# Editing a minibinder against a transcription regulator

A tryptophan on one of the target's strands marks this binding site, which also spans neighbouring helices and loops. The target is a transcription regulator, or possibly one domain of it, and the binder is a 77-residue helical miniprotein.

Target sequence: MSALGEQKRYSEMTKQELQQEIAELTEKARKAERMGMVNEYAVYERKIAMAKAYLLDPNDFQPGEIYEIEGDPGEYFKVRYLKGVFAWGYRLKGNGEEEALPISLLCKPNR

Starting binder: GLSPVEQVARALRELLLDVKYIDPDEAHEAWFKRELRRQVEAILRRVRSPEVRREVEKAYREALAELERVFEERRRQ

All structures and binding outcomes here were predicted by computer, not measured. Each design was built from and compared with the best one so far, called the reference. Edits always refer to the binder, and target residues are identified as such.

At the start, the binder's first helix lay against target Y10, V43, R46 and K47. A short loop led into the second helix, which covered target M50, F86 and W88.

## 1. R10A, K20E, A27R

These edits were predicted to impair binding severely. In helix 1, R10 had grazed target N39 and K20 had rested on target Q7, while A27 in helix 2 had sat against target F86 and W88. Arginine may have been too bulky there, but the design had no reliable pose to inspect.

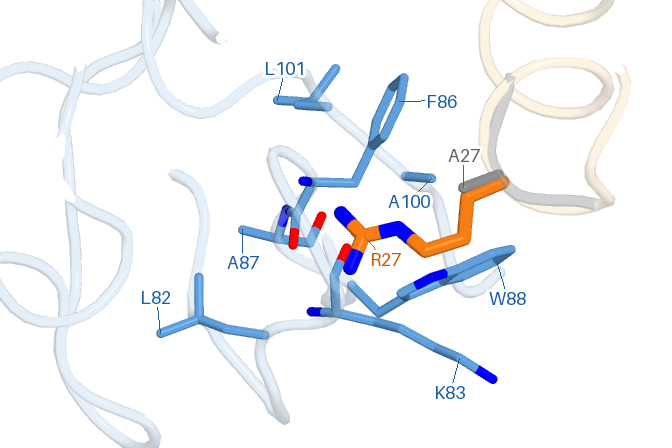
A27R overlaid on the reference pose near target K83, F86 and W88, with the old side chain gray, the new one orange and target residues blue. Only one of the repeated predictions is pictured each time, with dashes for its possible hydrogen bonds; the discussion ignores those that don't recur across predictions.

## 2. E14D, E26Q, R34F

Affinity was expected to fall with this set. D14 still touched target V43, but Q26 nearly let go of target W88. In helix 2, F34 traded arginine's salt bridges with target D72 and E99 for packing that included target I69. Binder R37 also lost its bridge to target E97. New bridges elsewhere apparently did not compensate, and the starting binder remained the reference.

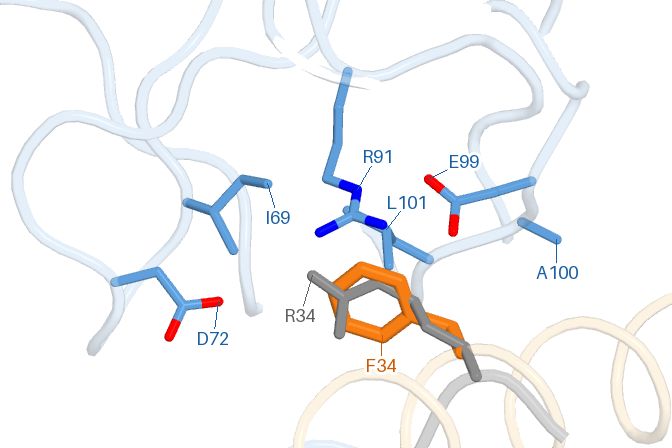
R34F beside target I69, D72, R91 and E99.

## 3. P24I, A27F, R37Q

A large loss of affinity was predicted, and no dependable pose emerged. P24, in the loop, had only brushed target R9, whereas R37 in helix 2 had paired with target E97. Losing that charge or crowding target F86 and W88 with phenylalanine could each have contributed.

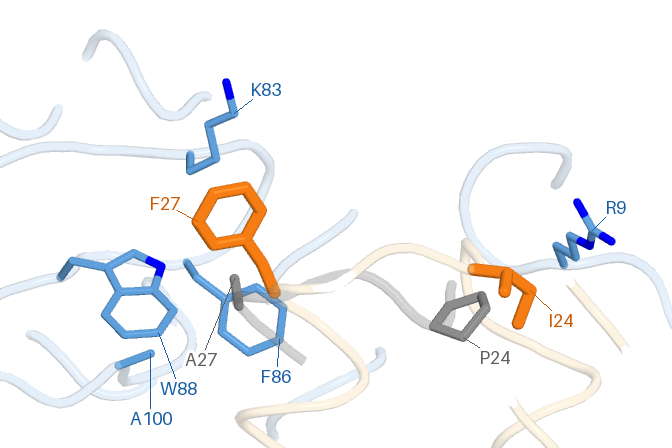
A27F and P24I with target R9, F86 and W88.

## 4. L15W, Y21Q, W31E

This combination was expected to reduce affinity sharply, and its placement was uncertain. In helix 1, L15 had leaned on target R46 and Y21 on target Q7 and Y10. W31, in helix 2, had covered target M50, F86, L101 and P102, a nonpolar surface that would probably suit glutamate poorly.

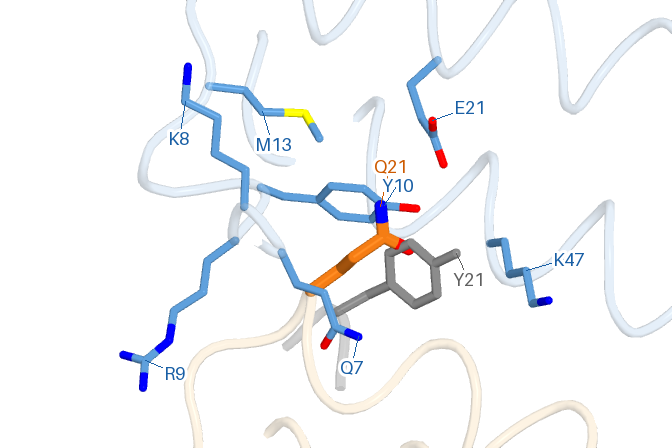
Y21Q near target Q7 and Y10.

## 5. P24L, E26R

The pair was predicted to impair binding. L24 made no lasting contact, R26 touched target W88 as glutamate had, and binder R37 lost its bridge to target E97. Replacing proline may have loosened the loop, though the contacts gave no clear cause.

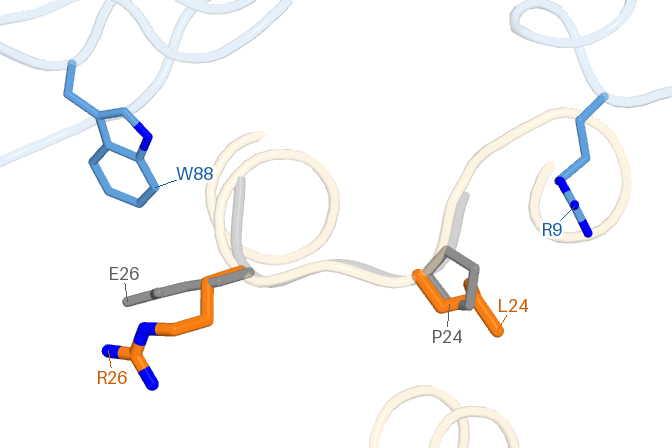
E26R and P24L with target W88 and R9.

## 6. I22M, A27I, E35K

Predicted binding was badly impaired, with no trustworthy pose. The loop's I22 had nestled against target Y10 and M50, and methionine is longer and more flexible. In helix 2, isoleucine added bulk at position 27, while lysine put a positive charge where E35 had met target R46. Any of these might have hurt.

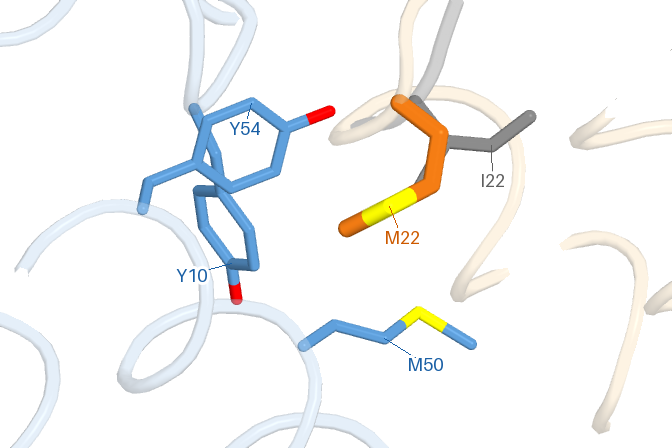
I22M near target Y10, M50 and Y54.

## 7. K20Q, I22F, E26Q

These edits were expected to reduce affinity greatly. Q20 kept the contact with target Q7 and F22 those with target Y10 and M50, while Q26 left target W88. So small a change in contacts hardly explained the drop, although a ring may have fitted awkwardly at position 22.

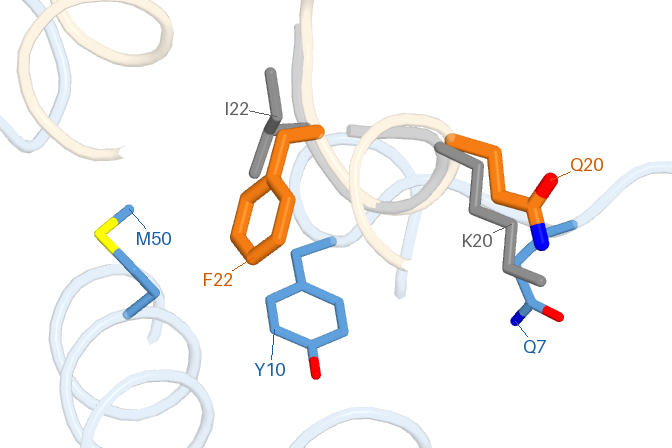
I22F and K20Q beside target Q7, Y10 and M50.

## 8. D18E, Y21W, I22V

This design was predicted to improve binding and became the reference. In helix 1, E18 kept the salt bridge to target R46 but gave up the one to target K47. W21 preserved the backbone hydrogen bond with target Y10 and extended its packing to target M13 and E21. The smaller V22 still reached target Y10 and M50, and binder E35 gained a bridge to target R46. Broader packing may have helped, but no edit was tested alone.

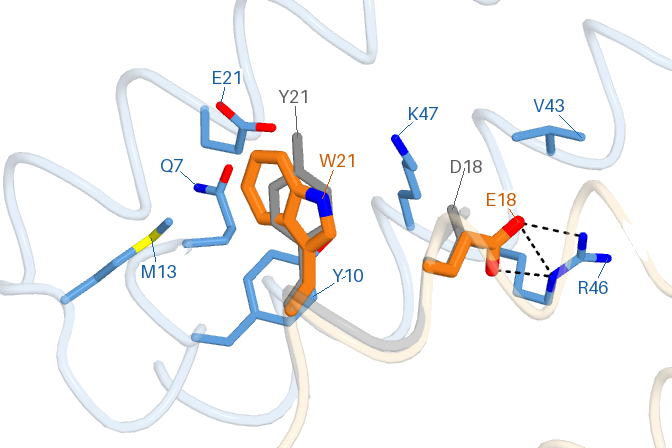
Y21W and D18E among target Y10, M13, E21, R46 and K47.

## 9. E14N, W21L, R74Q

Together these were expected to enhance affinity, and all were carried forward. N14 stayed on target V43. L21 exchanged target M13 and E21 for target K47 and kept the backbone bond to target Y10, so a ring was evidently not required. In helix 3, Q74 removed a positive charge near target R9, plausibly easing repulsion. Binder V22 lost its packing with target Y10 but gained a hydrogen bond to R9 through the backbone.

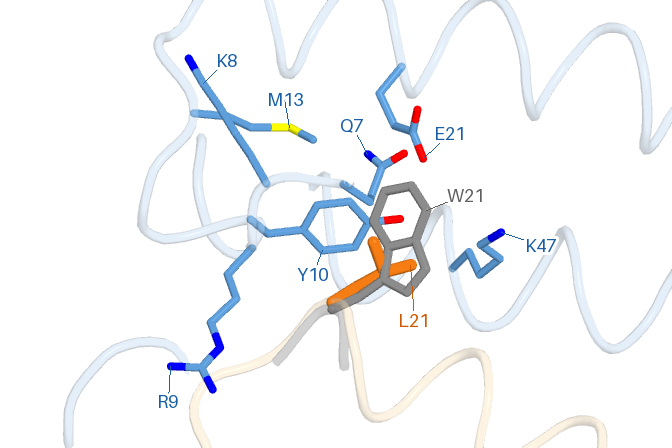
W21L near target Q7, Y10 and K47.

## 10. L21R, D23E, H28Y

The three edits were predicted to impair binding heavily. R21 added a salt bridge to target E21, and the loop's E23 hydrogen-bonded to target Y54 as well as S11. However, R21 lost leucine's contact with target K47, Y28 in helix 2 lost histidine's with target M50, and binder E18 no longer bridged to target R46. The new polar contacts seemingly did not repay those losses.

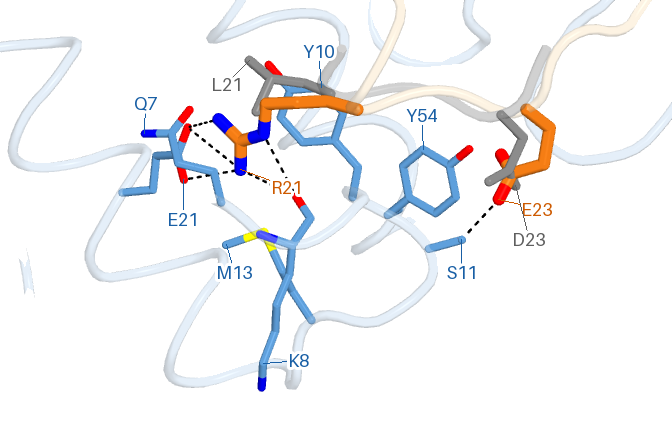
L21R and D23E with target Y10, S11, E21 and Y54.

## 11. L21A, R37Y, Q39W

Expected affinity dropped steeply. A21 kept the backbone bond to target Y10 but fell short of target K47, and Y37 could not replace the salt bridge to target E97. W39, in helix 2, merely skimmed target R46, as glutamine had. Lost packing and lost charge pairing were both plausible causes.

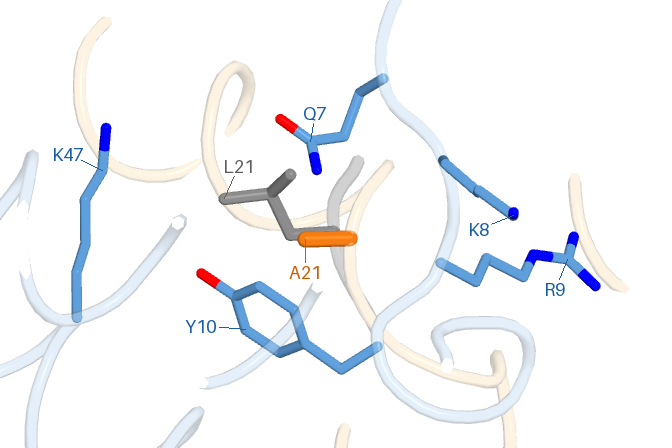
L21A near target Q7, Y10 and K47.

## 12. R10T, Q39E

Predicted binding was essentially unchanged, and the reference stayed. T10 gave up arginine's hydrogen bond to target N39, while E39 formed a salt bridge with target R46. Either the effects cancelled or neither mattered much.

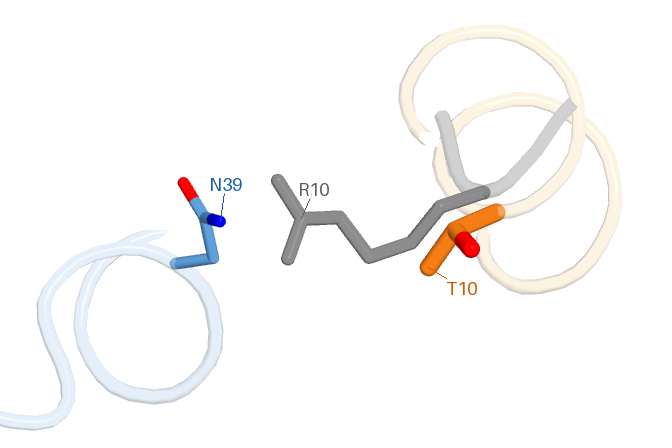
R10T beside target N39.

## 13. E26L, R34Y, R38D

This set was expected to reduce affinity substantially. L26 scarcely reached target W88. R34 had bridged to target E97 and E99, and R38, one helical turn along, to E99; neither replacement kept those bridges. This acidic patch appeared to favor positive partners, despite target R91 nearby.

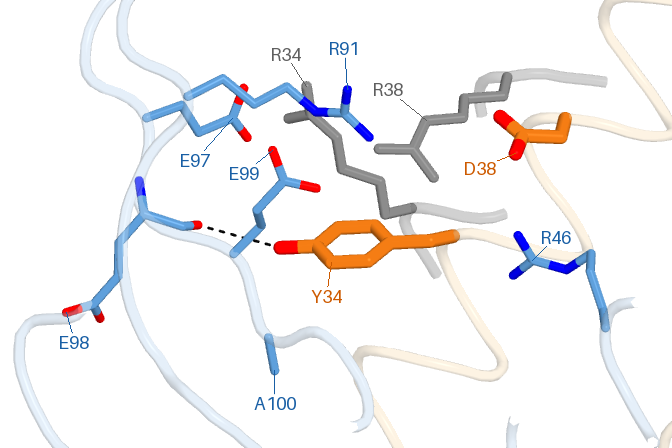
R34Y and R38D near target R91, E97 and E99.

## 14. V22Y, Q74W

The prediction was for much weaker binding. W74 remained at the fringe of target R9. Y22 packed against target Y10 and M50 but lost the backbone-mediated bond to R9. Binder H28 also lost its hydrogen bond to target Y54, and E18 its packing with target K47, suggesting that the larger ring displaced its neighbours.

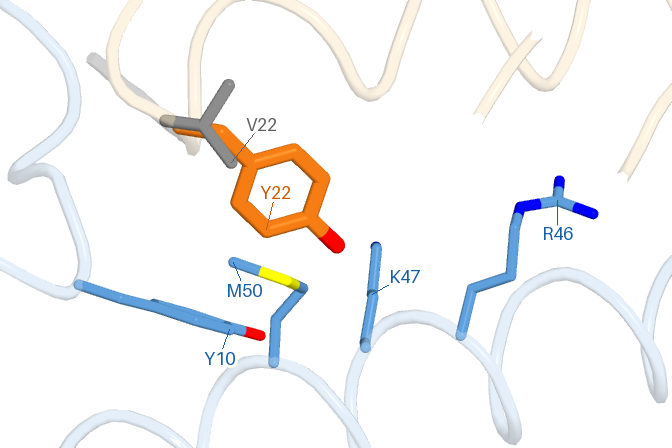
V22Y among target Y10, K47 and M50.

## 15. V22L, E26L, R38N

These edits were predicted to impair binding severely and left the pose unresolved. L26 replaced an acid beside target W88, and N38 removed the charge that had paired with target E99. Leucine, like methionine, phenylalanine and tyrosine at position 22, lacks the branching next to the backbone of valine and isoleucine. The loop may prefer that shape, though other edits always came along.

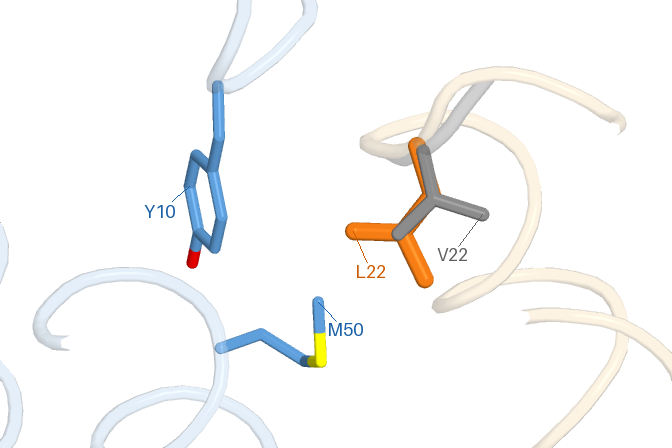
V22L beside target Y10 and M50.

## 16. E26V, E35M, R38K

Affinity was expected to stay about level, so the edits were not kept. V26 made little contact with target W88, and M35 packed on target R46 as glutamate had. K38 remained positive but lost the bridge to target E99. Neither that bridge nor the acids at positions 26 and 35 seemed essential.

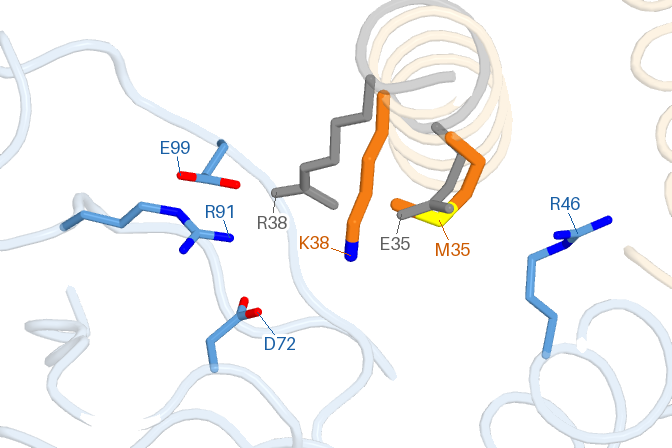
E35M and R38K with target R46, D72 and E99.

## 17. A27D, W31F

The pair was predicted to improve binding and became the reference. D27 kept alanine's packing with target F86 and W88, adding a salt bridge to target K83 and a hydrogen bond to W88. A short acid could plausibly satisfy both partners where arginine, phenylalanine and isoleucine could not. F31 released target L101 and L105 but still covered M50, F86 and P102. Credit could not be divided between the edits.

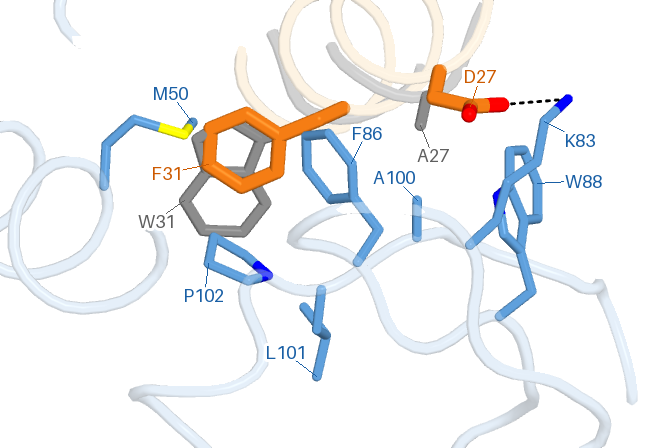
W31F and A27D among target M50, K83, F86, W88 and P102.

## 18. R10Q, L15V, F31Y

No appreciable change in affinity was expected, and the reference held. Q10 lost the hydrogen bond to target N39, and V15 lost leucine's faint contact with target R46. Y31 covered target M50, F86 and P102 just as phenylalanine had, suggesting that the ring mattered more than the added hydroxyl.

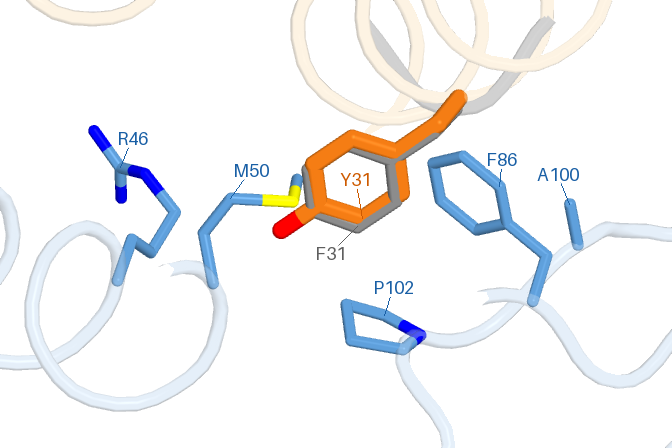
F31Y against target M50, F86 and P102.

## 19. N14F, L15D, F31V

This design was predicted to impair binding drastically and could not be placed with confidence. F14 added bulk where asparagine had met target V43, and D15 replaced a nonpolar residue near target R46. V31 was probably too small to cover target M50, F86 and P102, but its share of the loss was unknown.

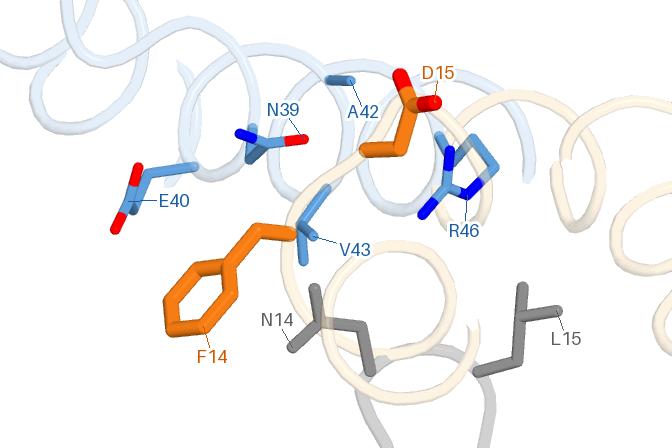
N14F and L15D overlaid on the reference pose near target V43 and R46.

## The resulting binder

Design 17 was the best overall, with a confidently modelled interface and much better predicted binding than the start. It carried E14N, D18E, Y21L, I22V, A27D, W31F and R74Q.

Final binder: GLSPVEQVARALRNLLLEVKLVDPDEDHEAFFKRELRRQVEAILRRVRSPEVRREVEKAYREALAELERVFEEQRRQ

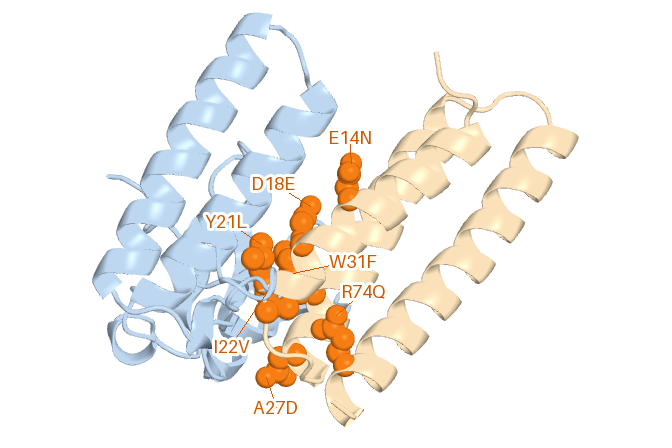
The whole final complex, with the target pale blue, the binder pale orange and side chains that differ from the start as orange spheres.

## What the predictions favor

Because edits came in groups, these preferences are inferences. At the centre of the interface, the predictions favor an aromatic ring at binder position 31 over target M50, F86 and P102, and aspartate at 27 beside target K83 and W88. Histidine at 28, retained from the start, both packs on target M50 and hydrogen-bonds to target Y54.

Toward helix 1, they favor an acid at binder position 18 facing target R46, a sizeable hydrophobic residue such as leucine at 21 with its backbone bonded to target Y10, and valine or isoleucine at 22 against target M50. At the edges, arginines at 34 and 37 suit target E99 and E97, and neutral glutamine at 74 avoids repelling target R9. Binder positions 10, 26 and 35 tolerate some substitutions.

The predictions argue against bulky residues at binder positions 22 and 27, small or polar ones at 21, loss of the ring at 31, and uncharged replacements at 34 and 37.